# Designing a nanobody against a PPOX class oxidoreductase

The target is a TIGR03667 family PPOX class F420-dependent oxidoreductase from a Chloroflexota bacterium.

Target sequence: MSDNIHDFEDLIRDSQFAWFTTVRADGQPQPTPVWFIWDGATFVIYSQPQAQKVRNLRANPKVALSFAGDDEGEEYLVVMGHAAIDAQAPAPKDNAAYMAKYSAGIANIDMTPDSFNATFSLAIRITPMRVRGE

Starting nanobody, numbered sequentially like the target: EVQLVESGGGLVQPGGSLRLSCAASGYTDSIQKTGWYRQAPGKGREFVAAILKSGSTNYADSVKGRFTISRDNSKNTVYLQMNSLRAEDTAVYYCAAVDFEALFKRYWGQGTQVTVSS

Backbone model:
Amino acid sequence: MSDNIHDFEDLIRDSQFAWFTTVRADGQPQPTPVWFIWDGATFVIYSQPQAQKVRNLRANPKVALSFAGDDEGEEYLVVMGHAAIDAQAPAPKDNAAYMAKYSAGIANIDMTPDSFNATFSLAIRITPMRVRGE
Amino acid sequence: EVQLVESGGGLVQPGGSLRLSCAASGYTDSIQKTGWYRQAPGKGREFVAAILKSGSTNYADSVKGRFTISRDNSKNTVYLQMNSLRAEDTAVYYCAAVDFEALFKRYWGQGTQVTVSS
Repeated sequence: MSDNIHDFEDLIRDSQFAWFTTVRADGQPQPTPVWFIWDGATFVIYSQPQAQKVRNLRANPKVALSFAGDDEGEEYLVVMGHAAIDAQAPAPKDNAAYMAKYSAGIANIDMTPDSFNATFSLAIRITPMRVRGE
Repeated sequence: EVQLVESGGGLVQPGGSLRLSCAASGYTDSIQKTGWYRQAPGKGREFVAAILKSGSTNYADSVKGRFTISRDNSKNTVYLQMNSLRAEDTAVYYCAAVDFEALFKRYWGQGTQVTVSS
């Protein structure tokens, strides 16, 4: 078991999605799968502004991101951290790393970069605080 | 449960028109896109048209200018108006709903046959 996120950079890079857990007003954890980019210090997720995960994180910024490296639980990472809306982050279309990772996925869901940009307009930045993984 | 029921398919001559309907029930707030796909025999399912909850539309190049997608919110129904039909439009047409909070999972109807033949 490791508590250093940099031991997990291959798992993070190779994961196509992560489970993003936010907490509802009634205290219920609510995991949702998300696309993401890791820059070595923080994660960025893009969301629709009206999504439940956005309402959750505005009220309670404590969140988790979870990554599975296999189907048997032998490789995994759980990142506990804080989420905030980042109005200074580039939009998805202008985030080169995001587009490099996900442009094929955007096309596969029958969207264009412009329509994706207009729809998933809210950048969420997640700062890791504590991690656990193997 | 998301349920989608297509109707309006049939046999039509080249150059004719059909209107497909997709009646939806069980939509959650995260269903943000409804669309039409089609599958000809021996081929994969291909995108035809979609409409977002916002009203924005998107079309495959092969149908642009001939097909129009629209929505009647009072009936929870999405329509595909197909004009200037051609033999290559012959396919089973499927309605799909897309859940934007479940990594774009698609829910499918059972399909309706469109046959364009003389």

All structures and binding effects here are computational predictions, not experimental measurements.

## Design 1

Q: Is the binder with F100Y/F104L predicted to bind better than the template (the best design so far, initially the starting nanobody)?

A: No, far worse. In the template's CDR3, F100 rests against target Q48, M111, T119 and F120, and F104 against target W35, I109 and F120. The variant has no reliable pose. An added hydroxyl and a lost ring could each disturb this largely hydrophobic patch.

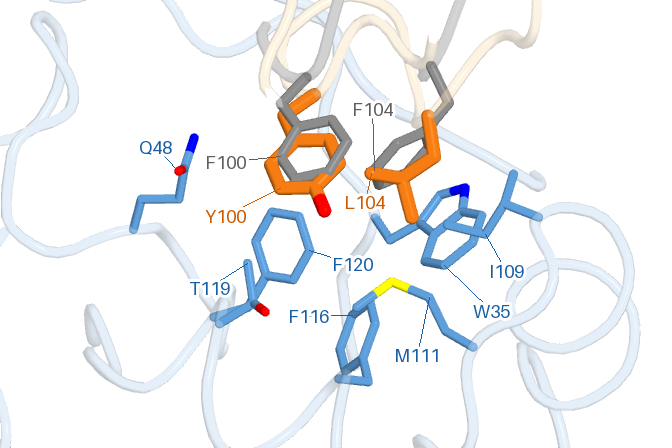
F100Y/F104L near target W35, Q48, I109, M111 and F120, with old side chains gray, new ones orange and target residues blue. Only one of the repeated predictions is pictured each time, with dashes for its possible hydrogen bonds; a bond that most other predictions lack is treated as absent in the text.

## Design 2

Q: Is the L52Y/L103F variant expected to bind worse than the template?

A: Yes, much worse. L52 in CDR2 only grazes target T119, while L103 in CDR3 nestles against target F17, P33 and V34. Either new ring might crowd the interface, but the model cannot place the variant confidently.

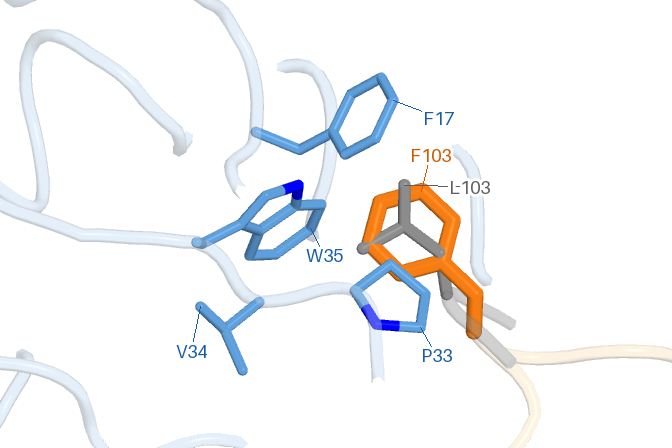
L103F beside target F17, P33, V34 and W35.

## Design 3

Q: With K33P/E101I in the binder, would the modelled complex be more or less stable?

A: Far less stable. K33 in CDR1 hydrogen-bonds to the backbone of target I109, and E101 in CDR3 forms a salt bridge with target K53. Neither replacement side chain can do those jobs, and no dependable pose emerges.

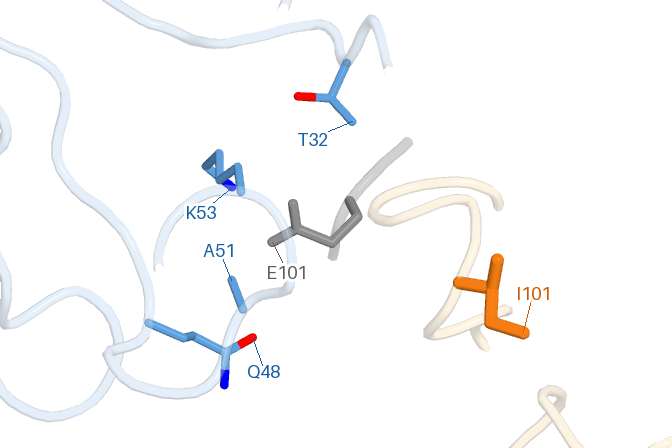
E101I, with the variant laid onto the template's pose, near target T32, Q48, A51 and K53.

## Design 4

Q: Is E101V/L103Y predicted to disrupt association with the target?

A: Yes, severely. Valine cannot pair with target K53 as glutamate does, and tyrosine brings bulk and a hydroxyl to leucine's nonpolar site. With the pose uncertain, either explanation remains possible.

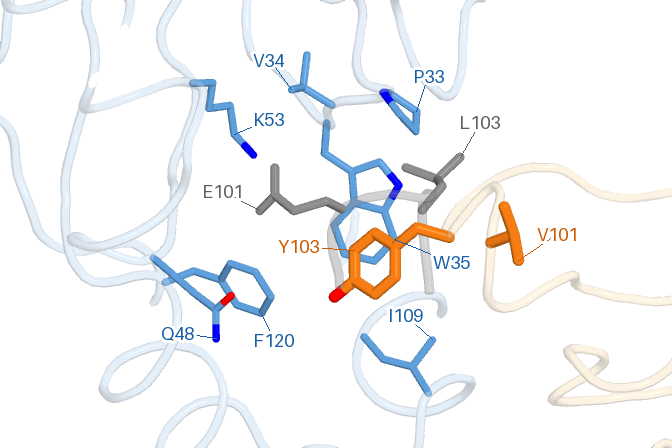
E101V/L103Y near target P33, V34, W35, Q48 and K53.

## Design 5

Q: Is the E101Q/R106K variant predicted to be the better binder here?

A: No, it is predicted worse. Q101 reaches target K53 with a hydrogen bond in place of the salt bridge. K106 in CDR3 keeps arginine's hydrogen bond to the backbone of target N108 but loses its salt bridge with target D110. Two conservative edits thus remove two charge pairs, which probably explains the decline.

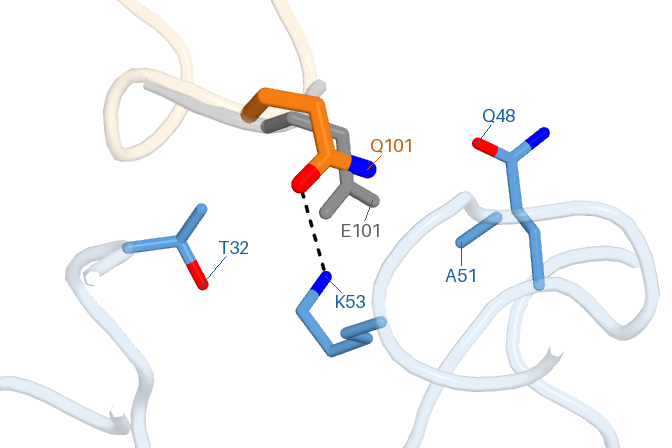
E101Q beside target T32, Q48, A51 and K53.

## Design 6

Q: Does Q32D/K53R leave the target bound more firmly in the prediction?

A: Yes, more firmly, and this becomes the template. D32 in CDR1 keeps glutamine's hydrogen bond to target Q48, though not its packing. The binder's own position 53, in CDR2, makes no lasting contact as lysine or arginine. Elsewhere, binder E101 gains a hydrogen bond to target Q48, while binder N58 loses one to the backbone of target D110. These exchanges do not clearly explain the gain.

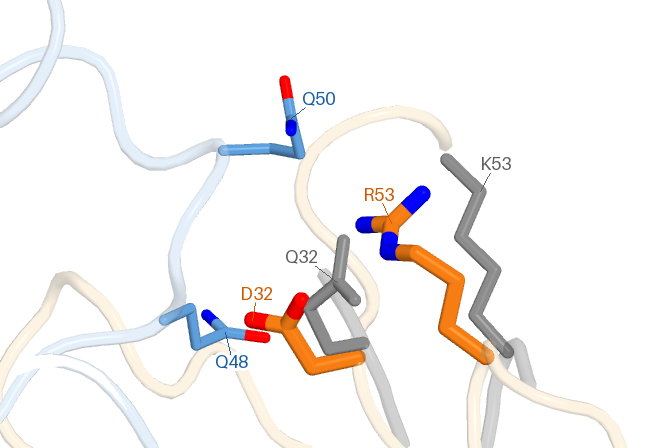
Q32D/K53R with target Q48 and Q50.

## Design 7

Q: Is the F100L/E101Q version a better predicted binder than the new template?

A: No, a far poorer one. L100 still touches target Q48 and F120 but loses M111 and T119. Q101 keeps the hydrogen bond to target Q48 and leans on target A51, but the salt bridge with target K53 is gone. Both losses plausibly contribute.

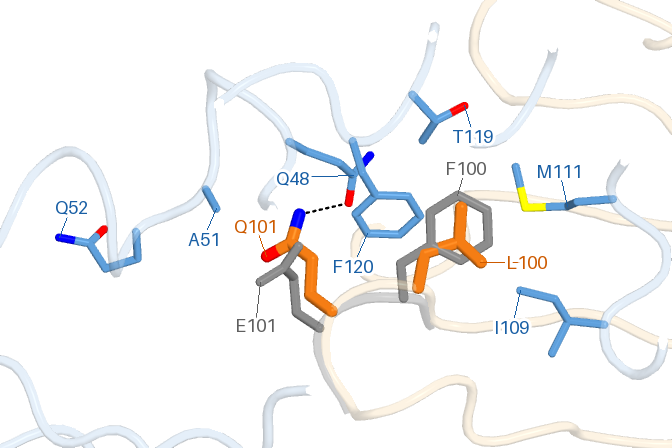
F100L/E101Q near target Q48, A51, M111, T119 and F120.

## Design 8

Q: Is the L103R variant computed to be worse at binding than the template?

A: Yes, worse. Of leucine's target partners, F17, P33 and V34, arginine keeps only P33. This single edit suggests that the site prefers a compact hydrophobic side chain to a long, charged one.

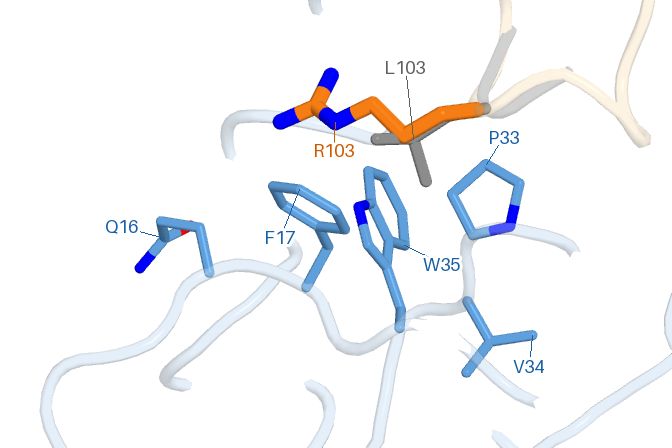
L103R beside target Q16, F17, P33, V34 and W35.

## Design 9

Q: Would L103P/F104P make the predicted complex more or less stable?

A: Much less stable. The edits remove leucine's fit against target F17, P33 and V34, and the ring that meets target W35, I109, F116 and F120 in this template. Consecutive prolines may also distort CDR3. No convincing pose is found.

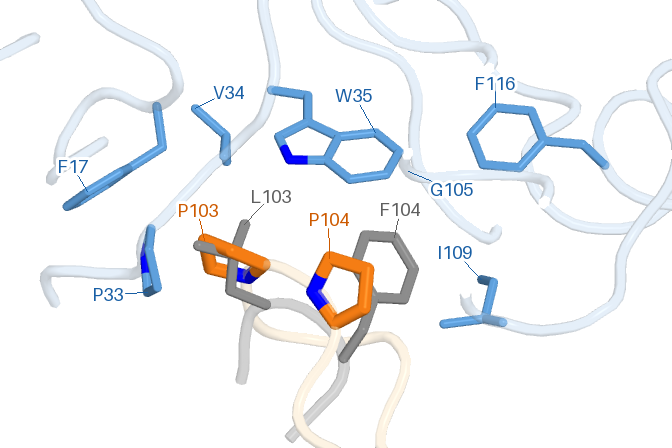
L103P/F104P near target F17, P33, V34, W35, I109 and F116.

## Design 10

Q: Does K33M/N58I disrupt the modelled association with the target?

A: No, it promotes association, and both edits are carried forward. M33 gives up lysine's hydrogen bonds to the backbone of target I109 and D110, and just brushes target I109 and M111. In CDR2, N58 grazes target D110, whereas I58 lightly touches target D110, M111 and S115. Binder L52 now settles against target M111. A more hydrophobic surround for that methionine may be the benefit, though neither edit is tested alone.

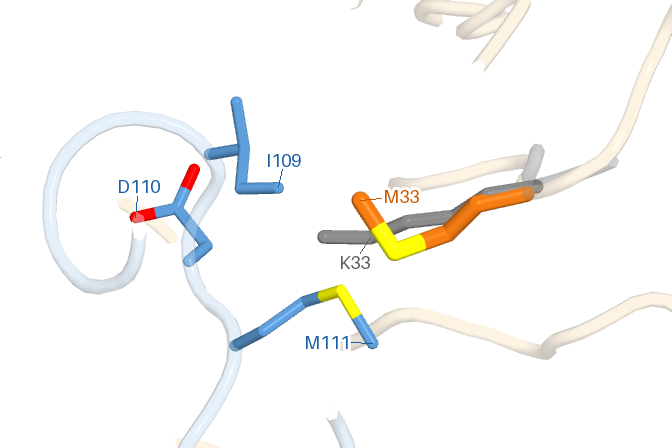
K33M beside target I109, D110 and M111.

## Design 11

Q: Is the V98M variant predicted to be the better binder?

A: Yes, and it becomes the template. V98 in CDR3 has no consistent contact, whereas the longer methionine reaches target I109. This single edit probably helps by adding hydrophobic packing beside a residue that binder F104 already touches.

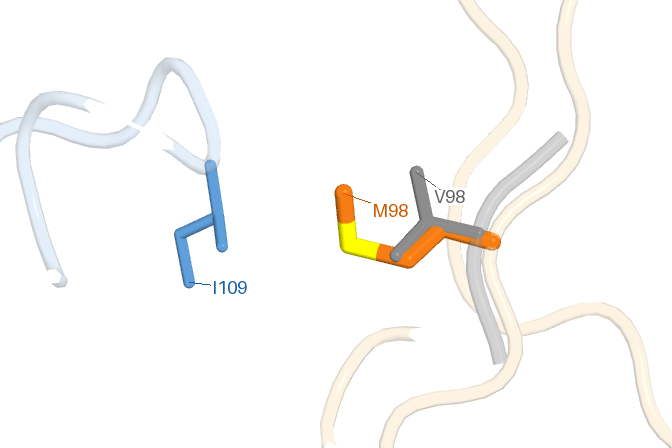
V98M beside target I109.

## Design 12

Q: Is F100V/E101L expected to hold the target more firmly than the template does?

A: No, far less firmly. Valine lacks the reach of the ring spanning target Q48, M111, T119 and F120. Leucine can neither hydrogen-bond to target Q48 nor pair with target K53. These are likely causes, although the variant's placement is unresolved.

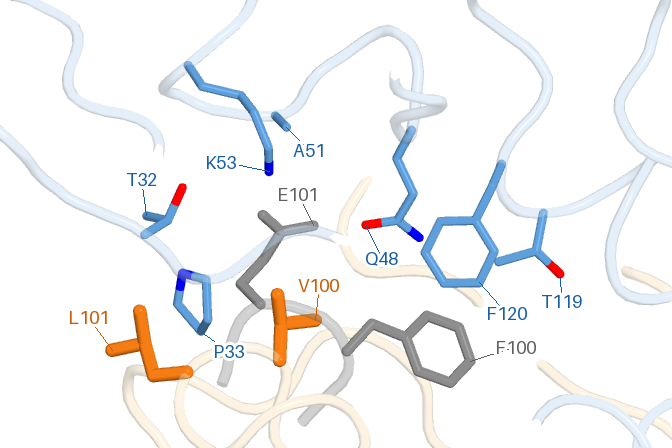
F100V/E101L near target Q48, A51, K53, T119 and F120.

## Design 13

Q: Is the F100V/R106W version predicted to be a better binder than the template?

A: No, a much poorer one. The pose shifts, and V100 retains only target Q48. W106 trades arginine's links to target N108 and D110 for a hydrogen bond to the backbone of target I109 and packing on target M111.

In the framework, Y37 switches its hydrogen bond to the backbone of target D110, and F47 loses contact with that residue. Binder L52 also leaves target M111. New packing of binder D32 and R53 on target Q48 and Q50, respectively, apparently cannot compensate.

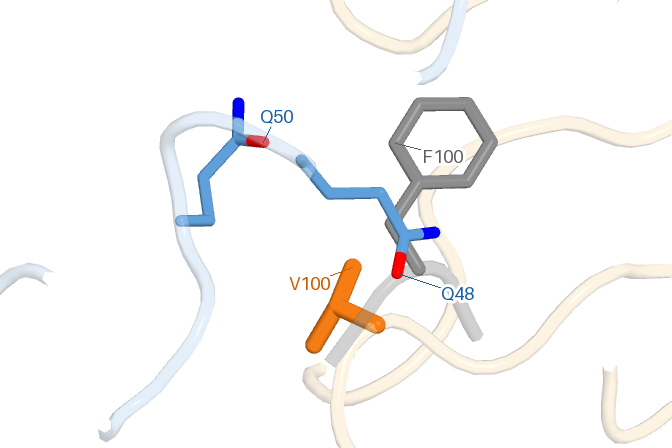
F100V near target Q48 and Q50, with the old binder laid onto the new pose.

## Design 14

Q: Is the D32F/L52Y variant worse at binding in the model?

A: Yes, far worse. D32 only skims target Q48 in this template, while F32 lies against target M111, T119 and F120. Y52 keeps leucine's contact with target M111 and adds S115. However, binder F100 loses target M111 and T119, and binder E101 loses its hydrogen bond to target Q48. Despite some new packing elsewhere, F32 seems to compete for the patch that F100 already fills.

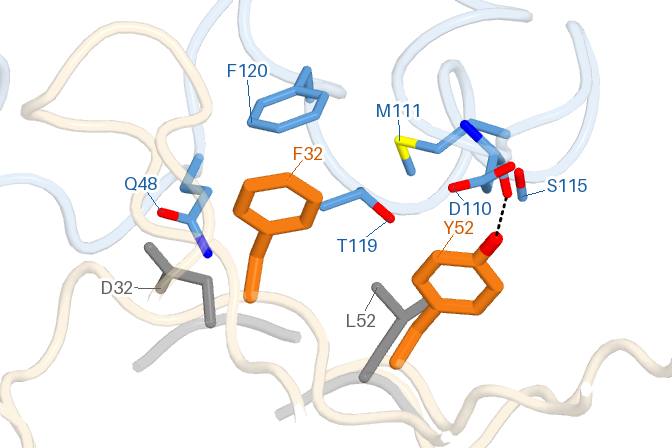
D32F/L52Y near target Q48, M111, S115, T119 and F120.

## Design 15

Q: If F100L went into the binder, would the computed complex be more or less stable?

A: Less stable. As in design 7, leucine keeps target Q48 and F120 but loses M111 and T119. Binder M33 gains packing on target D110 and M111, evidently too little to compensate. Made alone, this edit suggests that the broad phenyl ring itself matters.

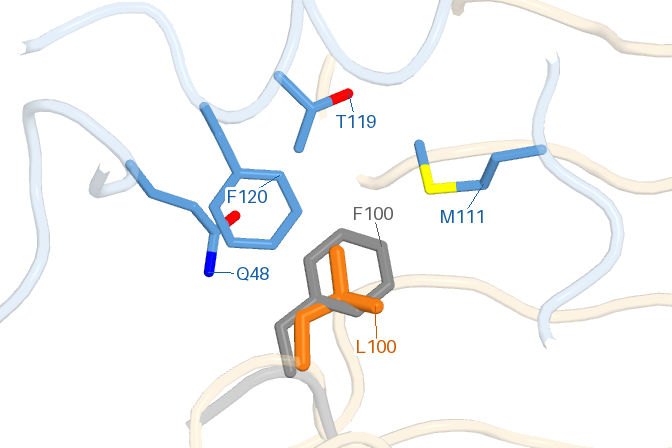
F100L beside target Q48, M111, T119 and F120.

## What this target wants from a binder

The best is design 11, which carries Q32D/K33M/K53R/N58I/V98M. It has a confidently modelled interface and is predicted to bind far better than the start.

Final nanobody: EVQLVESGGGLVQPGGSLRLSCAASGYTDSIDMTGWYRQAPGKGREFVAAILRSGSTIYADSVKGRFTISRDNSKNTVYLQMNSLRAEDTAVYYCAAMDFEALFKRYWGQGTQVTVSS

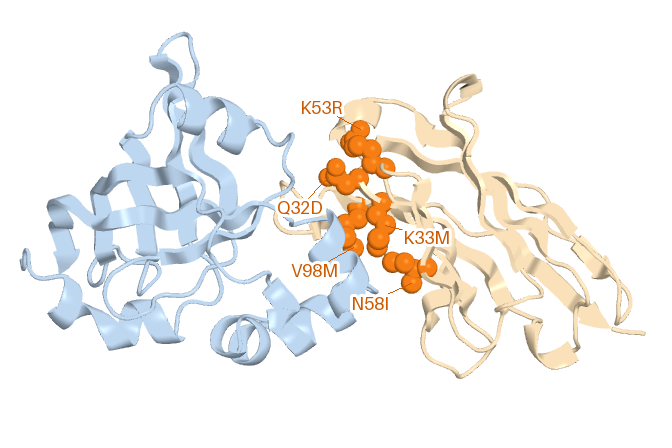
The final complex, with the target pale blue, the binder pale orange and side chains that differ from the start as orange spheres.

The predictions favor keeping CDR3's hydrophobic core: phenylalanine at 100 against target Q48, M111, T119 and F120; leucine at 103 against target F17, P33 and V34; and phenylalanine at 104 against target W35, I109 and F120. Only positions 100 and 103 among these are tested singly.

They also favor two charge pairs, binder E101 with target K53 and binder R106 with target D110, although neither position is edited alone. Framework residues Y37 and F47 contact target D110 as well.

Around that core, the models favor flexible or branched hydrophobic side chains: binder M98 on target I109, and binder L52 and I58 on target M111. They argue against shrinking F100, putting charge at 103 or breaking the salt bridges. On the weaker evidence of paired edits, they also disfavor prolines in the contacting loops and new aromatic rings at binder positions 32, 52 and 103.